# A nanobody against a PA14 domain-containing protein

The target was a PA14 domain-containing protein from Poribacteria bacterium, possibly a single domain of it.

Target sequence: MVTREWLVETETPHTVRVDHWSTWSGKIHIYVDDELIFERRSKLSDTGVEHRFKVDGLPYIIRILYRTWHYEYELWVDGKLQ

Starting nanobody, numbered sequentially along the chain: QVQLVESGGGVVQPGRSLRLSCAASGSIDSISKMGWYRQAPGKQRELVASIRISTGRTNYADSVKGRFTISRDNSKNTMYLQMNSLKPEDTAVYYCYAKQYIRQYSDNVDVYSYWGQGTQVTVSS

In silico complex, binder last:
């Protein structure tokens, strides 16, 4: 299991966490301020996962990019990579 | 929109008690979690206590367990923090907060945060 966490320093600060079971299931949990907001259990696309949501009216995008030898994890907040 | 108004802060001697109140108004039926943070001078804001609205499940910082109690009234529009056996280390501005976790038709969960103005608690000999 891989865990990635971001502290987002908006007016009200937030934590965003991704737990990724990158082995058998490819299961993903996304948390905002320690509350589960998204769960997916099955194998996804050939290129990755993209999940969009809003926090305090700002658009957030979580991307998991499938690379040849590893996964890359991105959080975008209001169009800015974190 | 949710508005939060705190009250009950003040100056007290060590060992005494205070009760903080947080009155919520607006879209309060959809609040998922409420609680209290505090911030002392020169320190980062820290969680003191929280309550999940649907279950009543509470959580407390280790530094306040056994001394502080979070609760709600029967109408569920006012939240309280009963602070017993106060110590100088409890001196801080106390903030009420609320969070809404809203599932949209697109099945995304959006998060909304609301904060009160803060109320000063000073514990000094």
């Amino acid at each position: 299991m891989v865990t990635r966490e971001w502290l987002v320093e908006t007016e009200t600060p937030h934590t965003v966490r991704v737990d990724h079971w990158s082995t058998w299931s490819g299961k993903i949990h996304i948390y905002v301020d320690d509350e589960l907001i998204f769960e997916r259990r099955s194998k996804l696309s050939d290129t990755g996962v993209e999940h969009r949501f809003k926090v305090d009216g700002l658009p957030y995008i979580i991307r998991i990019l499938y690379r040849t030898w590893h996964y890359e994890y991105e959080l975008w907040v209001d169009g800015k990579l974190q | 929109q949710v508005q939060l108004v705190e009250s009950g802060g003040g100056v007290v001697q060590p060992g005494r008690s205070l009760r903080l109140s947080c009155a919520a108004s607006g879209s309060i039926d959809s609040i998922s979690k409420m609680g209290w943070y505090r911030q002392a001078p020169g320190k980062q804001r820290e969680l003191v206590a929280s309550i999940r609205i649907s279950t009543g499940r509470t959580n407390y910082a280790d530094s306040v367990k056994g001394r502080f109690t979070i609760s709600r009234d029967n109408s569920k529009n006012t939240m309280y923090l009963q602070m017993n056996s106060l110590k100088p280390e409890d001196t801080a501005v106390y903030y009420c907060y609320a969070k809404q976790y809203i599932r949209q038709y697109s099945d995304n969960v959006d998060v909304y945060s609301y904060w009160g103005q803060g109320t000063q608690v000073t514990v000094s000999s």

All structures and effects on binding described here were predicted by computation, and none was measured in a laboratory.

## CDR3 against the target's strands and loops

The first mutant changed V to I at position 111, in the nanobody's CDR3, and its predicted affinity was much lower. V111 had rested against the target's V32 and V55 while its backbone hydrogen-bonded to the backbones of K54 and D56. With isoleucine, no reliable bound arrangement emerged. A residue held by its backbone may have little freedom to make room for even one more carbon, and the valine was kept.

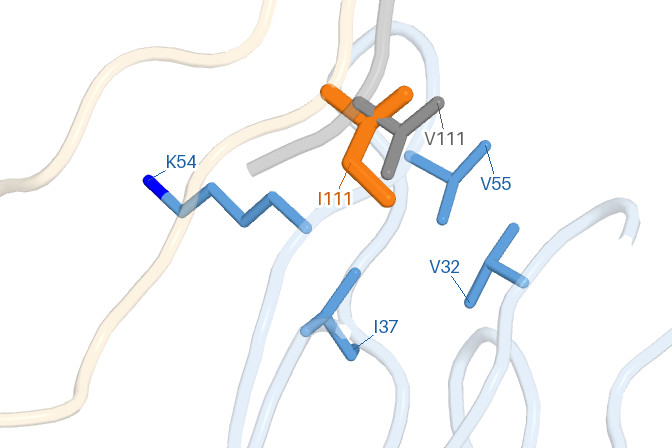
V to I at position 111 near target V32, I37, K54 and V55, with the old side chain in gray, the new one in orange and the target's residues in blue. The close-ups each come from a single predicted structure, whose polar contacts are dashed; only those that persist from model to model count as bonds in the text.

Swapping Y to F at position 101, also in CDR3, left predicted binding essentially unchanged. The tyrosine had lain against the target's E35 and I37 and made a hydrogen bond to the backbone of V32. Phenylalanine, which lacks the hydroxyl, lost that bond but packed against all three residues. The added packing may have offset the loss, but with no clear gain the starting design remained the best so far.

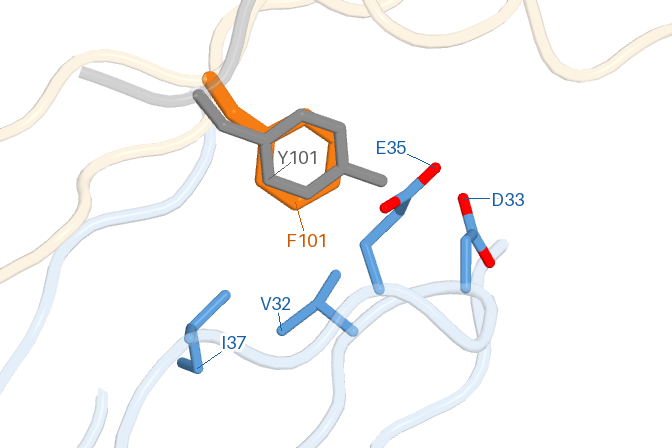
Y to F at position 101, shown with target V32, D33, E35 and I37.

The mutant with D to E at position 110 was a far poorer predicted binder. The aspartate had leaned on the target's K54 and hydrogen-bonded to its backbone, whereas the glutamate mutant could not be docked with confidence. Since the charge was unchanged, the likely problem was reach: an extra methylene can carry a carboxylate past its partner.

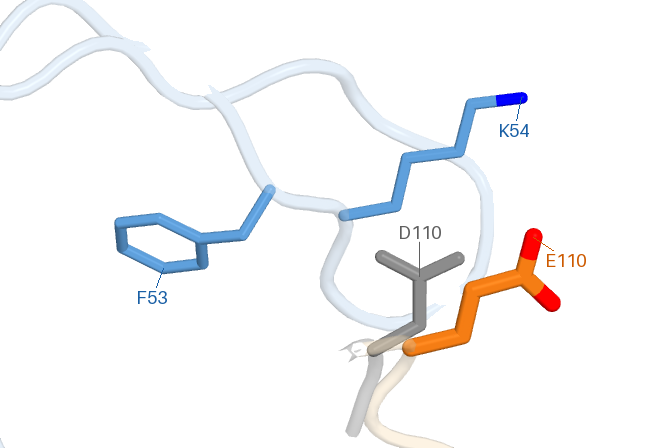
D to E at position 110 beside target F53 and K54.

Changing S to N at position 113 was predicted to improve binding greatly. The serine had touched T12 in a target loop and used its backbone to hydrogen-bond to D56. Asparagine preserved both interactions, packed against D56 as well and added a side-chain hydrogen bond to it. Its neutral amide reaches farther than a serine hydroxyl and can donate to an acidic partner, which plausibly accounted for the gain. This became the best design so far, and N113 was carried forward.

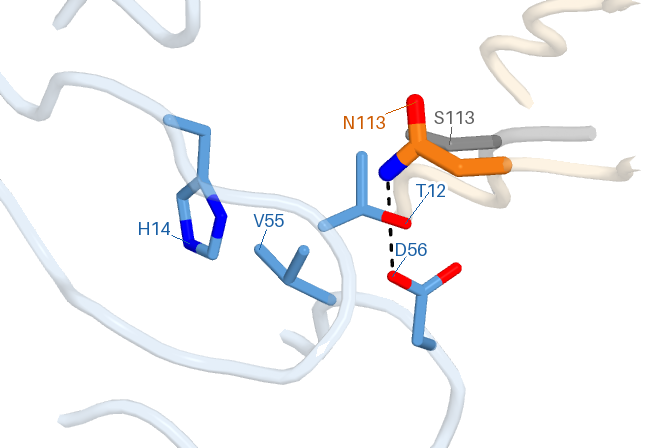
S to N at position 113 among target T12, H14, V55 and D56.

## The stretch facing target K54 to G57

With N113 in place, V to I at position 111 gave a much lower predicted affinity than the best design so far. The isoleucine retained valine's backbone bonds and its contacts with the target's V32 and V55, and it also reached I37 and F53. Elsewhere, however, the nanobody's K99 stopped packing on target D33, and Y101 lost its bond to the V32 backbone. The larger side chain seemed to gain its contacts by displacing its neighbors.

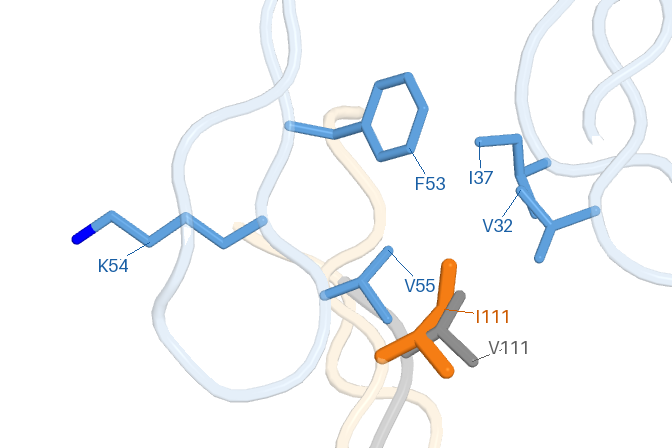
V to I at position 111 with target V32, I37, F53, K54 and V55.

A swap of D to W at position 110 was predicted to impair binding severely. No dependable model of the complex remained in which to compare the contacts with the target's K54. Tryptophan is bulky and cannot accept a hydrogen bond as a carboxylate does. Together with the glutamate result, this suggested that the site needed a short acceptor close to the target backbone.

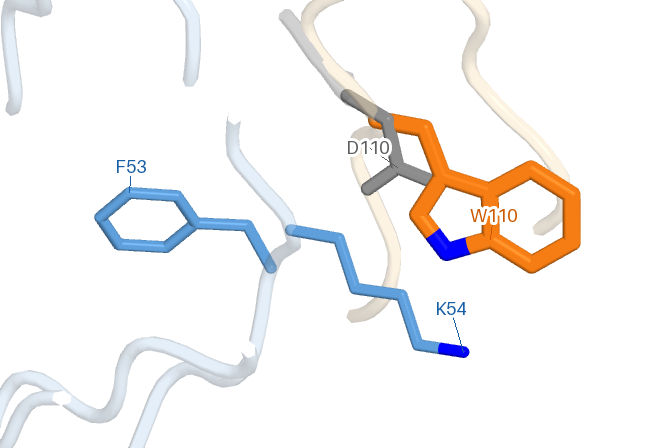
D to W at position 110 next to target F53 and K54.

Predicted affinity was far lower after Y to K at position 112. The tyrosine had only grazed the target's D56 and G57, yet the lysine mutant had no convincing bound position. Such light contacts did not explain so large an effect. The ring may have helped to shape CDR3, and offering a positive charge near D56 was evidently no substitute.

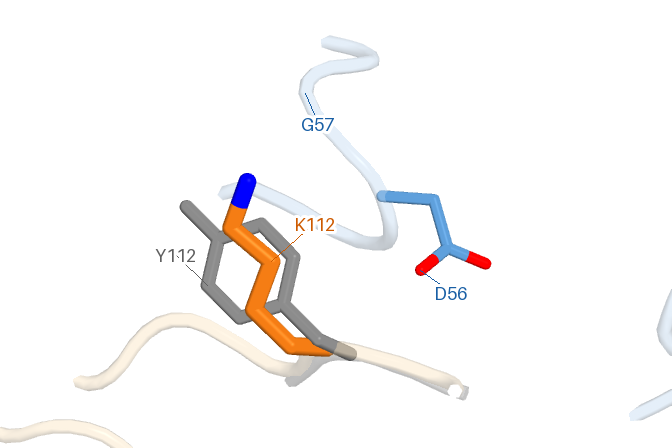
Y to K at position 112 alongside target D56 and G57.

Exchanging N to H at position 113 made a poorer predicted binder. Histidine reproduced the asparagine's interactions, packing on the target's T12 and D56 and bonding to D56 through both backbone and side chain. The contacts therefore gave no reason for the decline, although a rigid ring might fit less comfortably than a small amide. N113 stayed.

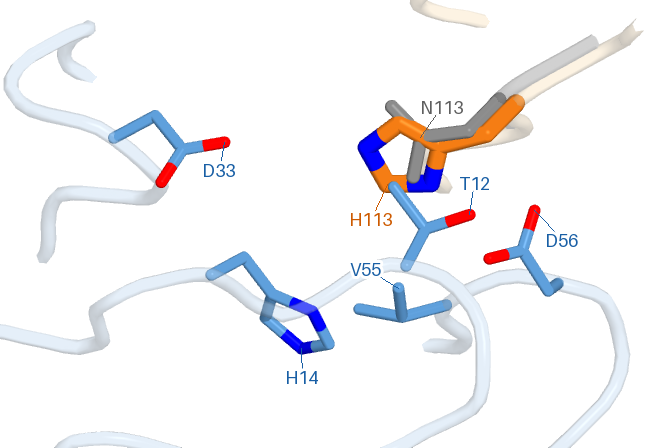
N to H at position 113, drawn with target T12, H14, D33, V55 and D56.

## Around the acidic residues D33, E35 and D56

The next mutant carried K to I at position 99, near the beginning of CDR3, and its predicted affinity was much lower. The lysine had packed against the target's D33 and formed a salt bridge with it. Isoleucine offers only a short, branched hydrocarbon to that carboxylate, and the mutant could not be placed reliably on the target. The lysine's charge and fit both probably mattered.

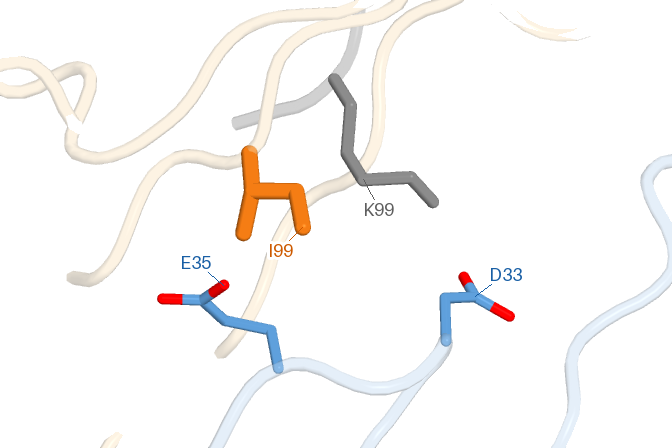
K to I at position 99 near target D33 and E35.

Y to R at position 101 was predicted to weaken binding greatly. Arginine gave up the tyrosine's packing on target E35 and I37 and its bond to V32, bonding instead to the backbone of L36. The nanobody's K33 and K99 formed new salt bridges with E35, but K99 no longer packed on target D33, and V111 lost touch with V55. The new charge pairs apparently could not repay the loss of the ring and the close fit around it.

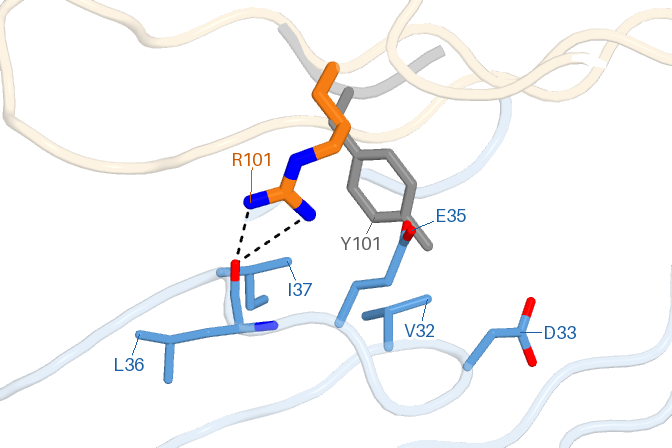
Y to R at position 101 with target V32, D33, E35, L36 and I37.

Made this time in the design containing N113, Y to F at position 101 yielded a poorer predicted binder. Phenylalanine still lay on the target's E35 and I37, but it lost the hydrogen bond to V32 without the packing on that residue seen earlier. The hydroxyl thus seemed useful here, and a swap that had been neutral in one design proved costly in a close relative.

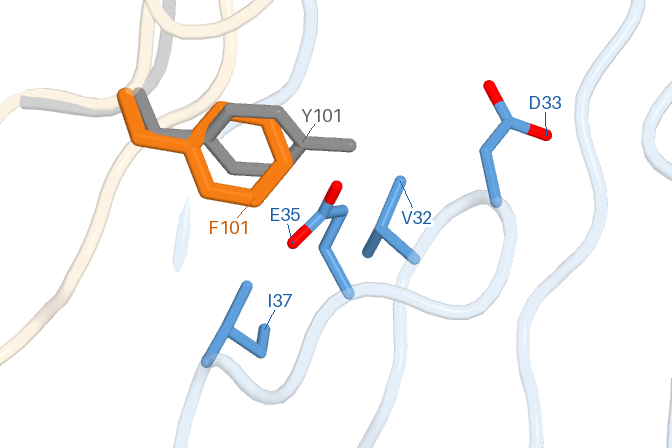
Y to F at position 101 beside target V32, D33, E35 and I37.

The swap of N to E at position 113 sharply lowered predicted affinity. Asparagine had sat against the target's T12 and hydrogen-bonded to D56, while the glutamate mutant found no well-defined way to bind. Glutamate is longer, ordinarily cannot donate a side-chain hydrogen bond, and would bring a negative charge up to D56. Repulsion was a likely contributor.

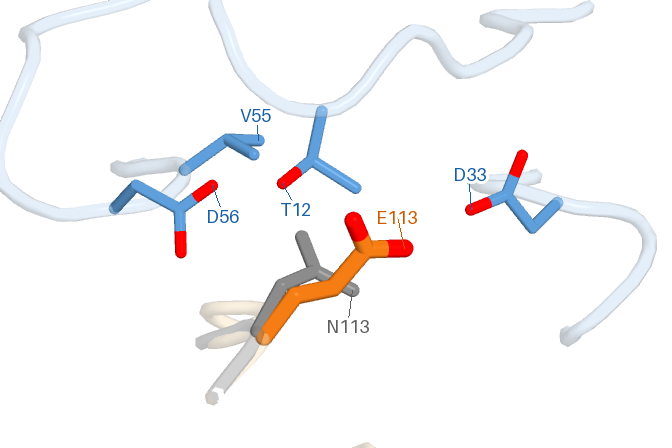
N to E at position 113, laid onto the earlier design's pose, with target T12, D33, V55 and D56.

With Y to K at position 101, the nanobody was a much poorer predicted binder. The modelled complex became too uncertain to show what replaced the tyrosine's contacts with target V32, E35 and I37. Lysine, like arginine, had fared far worse than phenylalanine, which suggested that this surface favored a flat aromatic ring over a flexible positive chain despite the acids nearby.

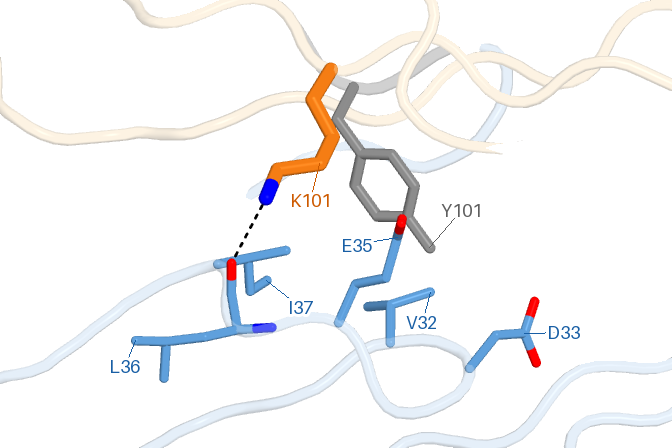
Y to K at position 101 among target V32, D33, E35, L36 and I37.

## The E35 to F38 strand and its surroundings

Changing V to W at position 109 was predicted to impair binding heavily. The valine had made a simple hydrophobic contact with the target's I37, and the tryptophan mutant produced no trustworthy complex. A large indole can bury more surface only if there is space for it, and here there was probably too little.

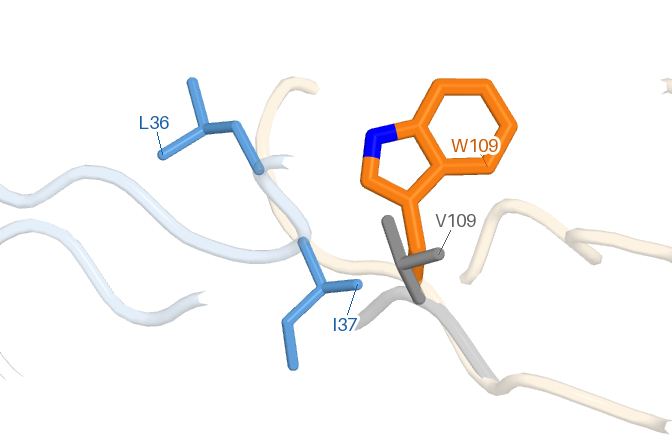
V to W at position 109 beside target L36 and I37.

In CDR2, R to I at position 52 gave a far lower predicted affinity. The nanobody's arginine had formed a salt bridge with target E35, whereas isoleucine made no lasting contact. The nanobody's K33 and Y101 took up interactions with E35, but Y101 lost its bond to the V32 backbone and K99 its packing on target D33. Besides pairing charges, the arginine may have helped hold CDR3 in position.

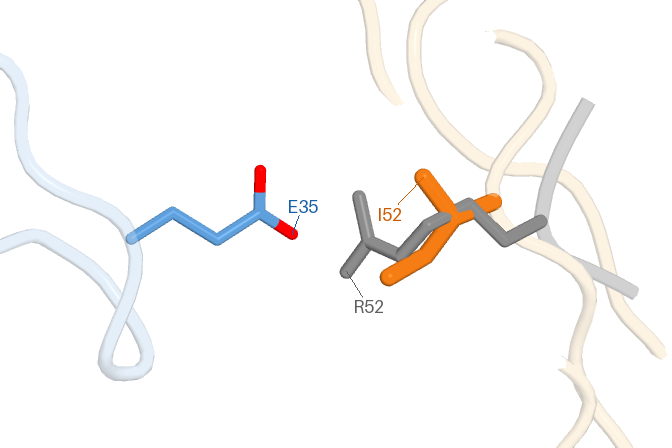
R to I at position 52 of the nanobody, shown with target E35.

The mutant bearing N to Y at position 113 was a much poorer predicted binder. Where asparagine had fitted against the target's T12 and D56, tyrosine left the binding arrangement unresolved. Its hydroxyl can donate a hydrogen bond, but from the far end of a large ring. The swaps at this position together pointed to a compact, neutral donor with slightly more reach than serine.

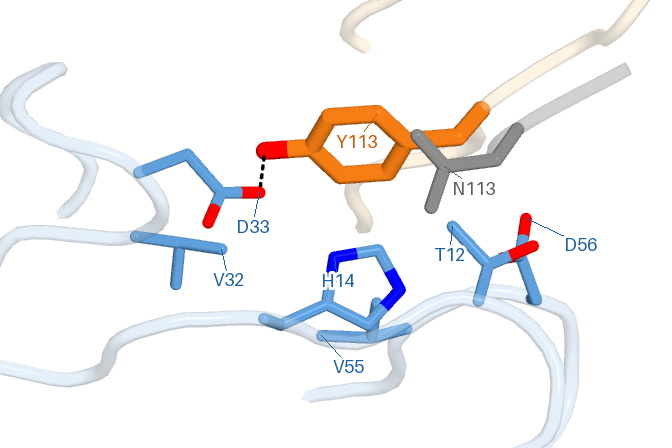
N to Y at position 113 with target T12, H14, V32, D33, V55 and D56.

K to R at position 99 was predicted to reduce affinity substantially. Arginine kept both the packing and the salt bridge with the target's D33, so its own contacts did not explain the drop. Nearby, however, Y101 exchanged its hydrogen bond to the V32 backbone for one to E35. The broader guanidinium group may have nudged the loop, indicating that positive charge alone was not enough.

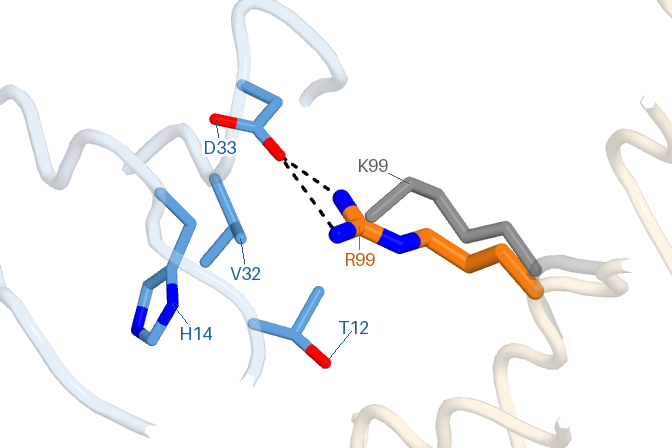
K to R at position 99 near target T12, H14, V32 and D33.

Predicted affinity was higher with N to Q at position 108, in CDR3. The asparagine had hydrogen-bonded to the backbone of the target's R52. Glutamine lost that bond but packed against target R52 and F53, and the neighboring nanobody residue D107 came to rest on F38. The wider contact allowed by the longer side chain seemed to outweigh the missing bond, and this swap was kept.

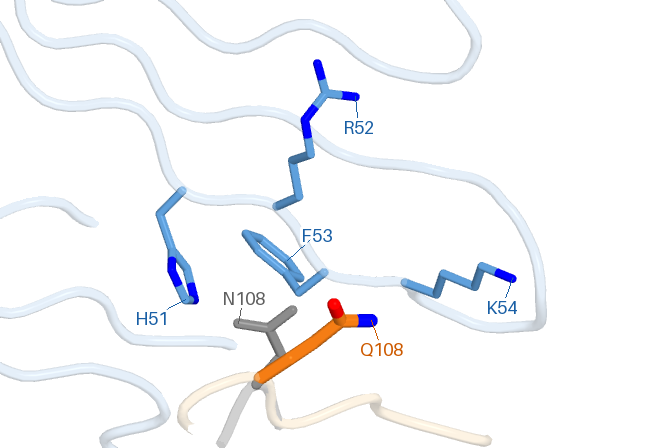
N to Q at position 108 against target H51, R52, F53 and K54.

## The interface as a whole

The best design overall combined S to N at position 113 with N to Q at position 108. It was a far better predicted binder than the starting nanobody, although its modelled interface carried only moderate confidence.

Final sequence: QVQLVESGGGVVQPGRSLRLSCAASGSIDSISKMGWYRQAPGKQRELVASIRISTGRTNYADSVKGRFTISRDNSKNTMYLQMNSLKPEDTAVYYCYAKQYIRQYSDQVDVYNYWGQGTQVTVSS

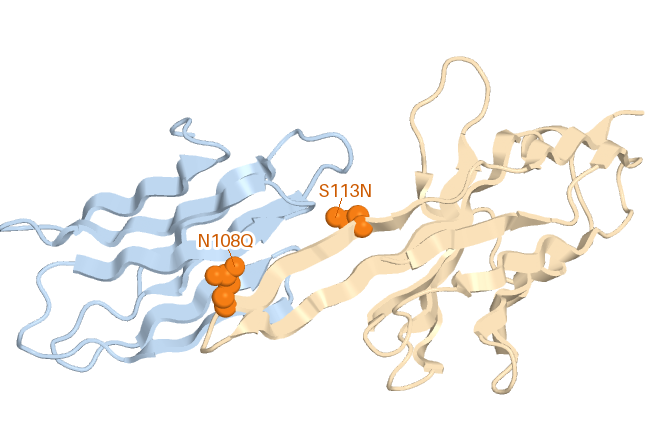
The whole final complex, with the target in pale blue, the nanobody in pale orange and the side chains that differ from the start as orange spheres.

The predictions favored a CDR3 lying closely along the target from R52 to D56. That called for glutamine at 108 against target R52 and F53, a short aspartate at 110 for the K54 backbone, and small hydrophobic valines at 109 and 111, the latter pairing its backbone with K54 and D56. Tyrosine at 112 and a compact, neutral asparagine at 113 suited D56. The framework residue W115 also packed on and hydrogen-bonded to T12, though it was never varied.

Along the target's V32 to I37 stretch, the predictions favored lysine at 99 for D33, arginine at nanobody position 52 for E35, and tyrosine at 101, with its ring on E35 and I37 and its hydroxyl at the V32 backbone. They argued against added bulk at 109 to 111, a ring or a negative charge at 113, flexible positive side chains at 101 or 112, and removal of either salt bridge. Even conservative swaps were predicted to be costly when they disturbed the contacts of K99 and Y101, whatever new contacts they brought.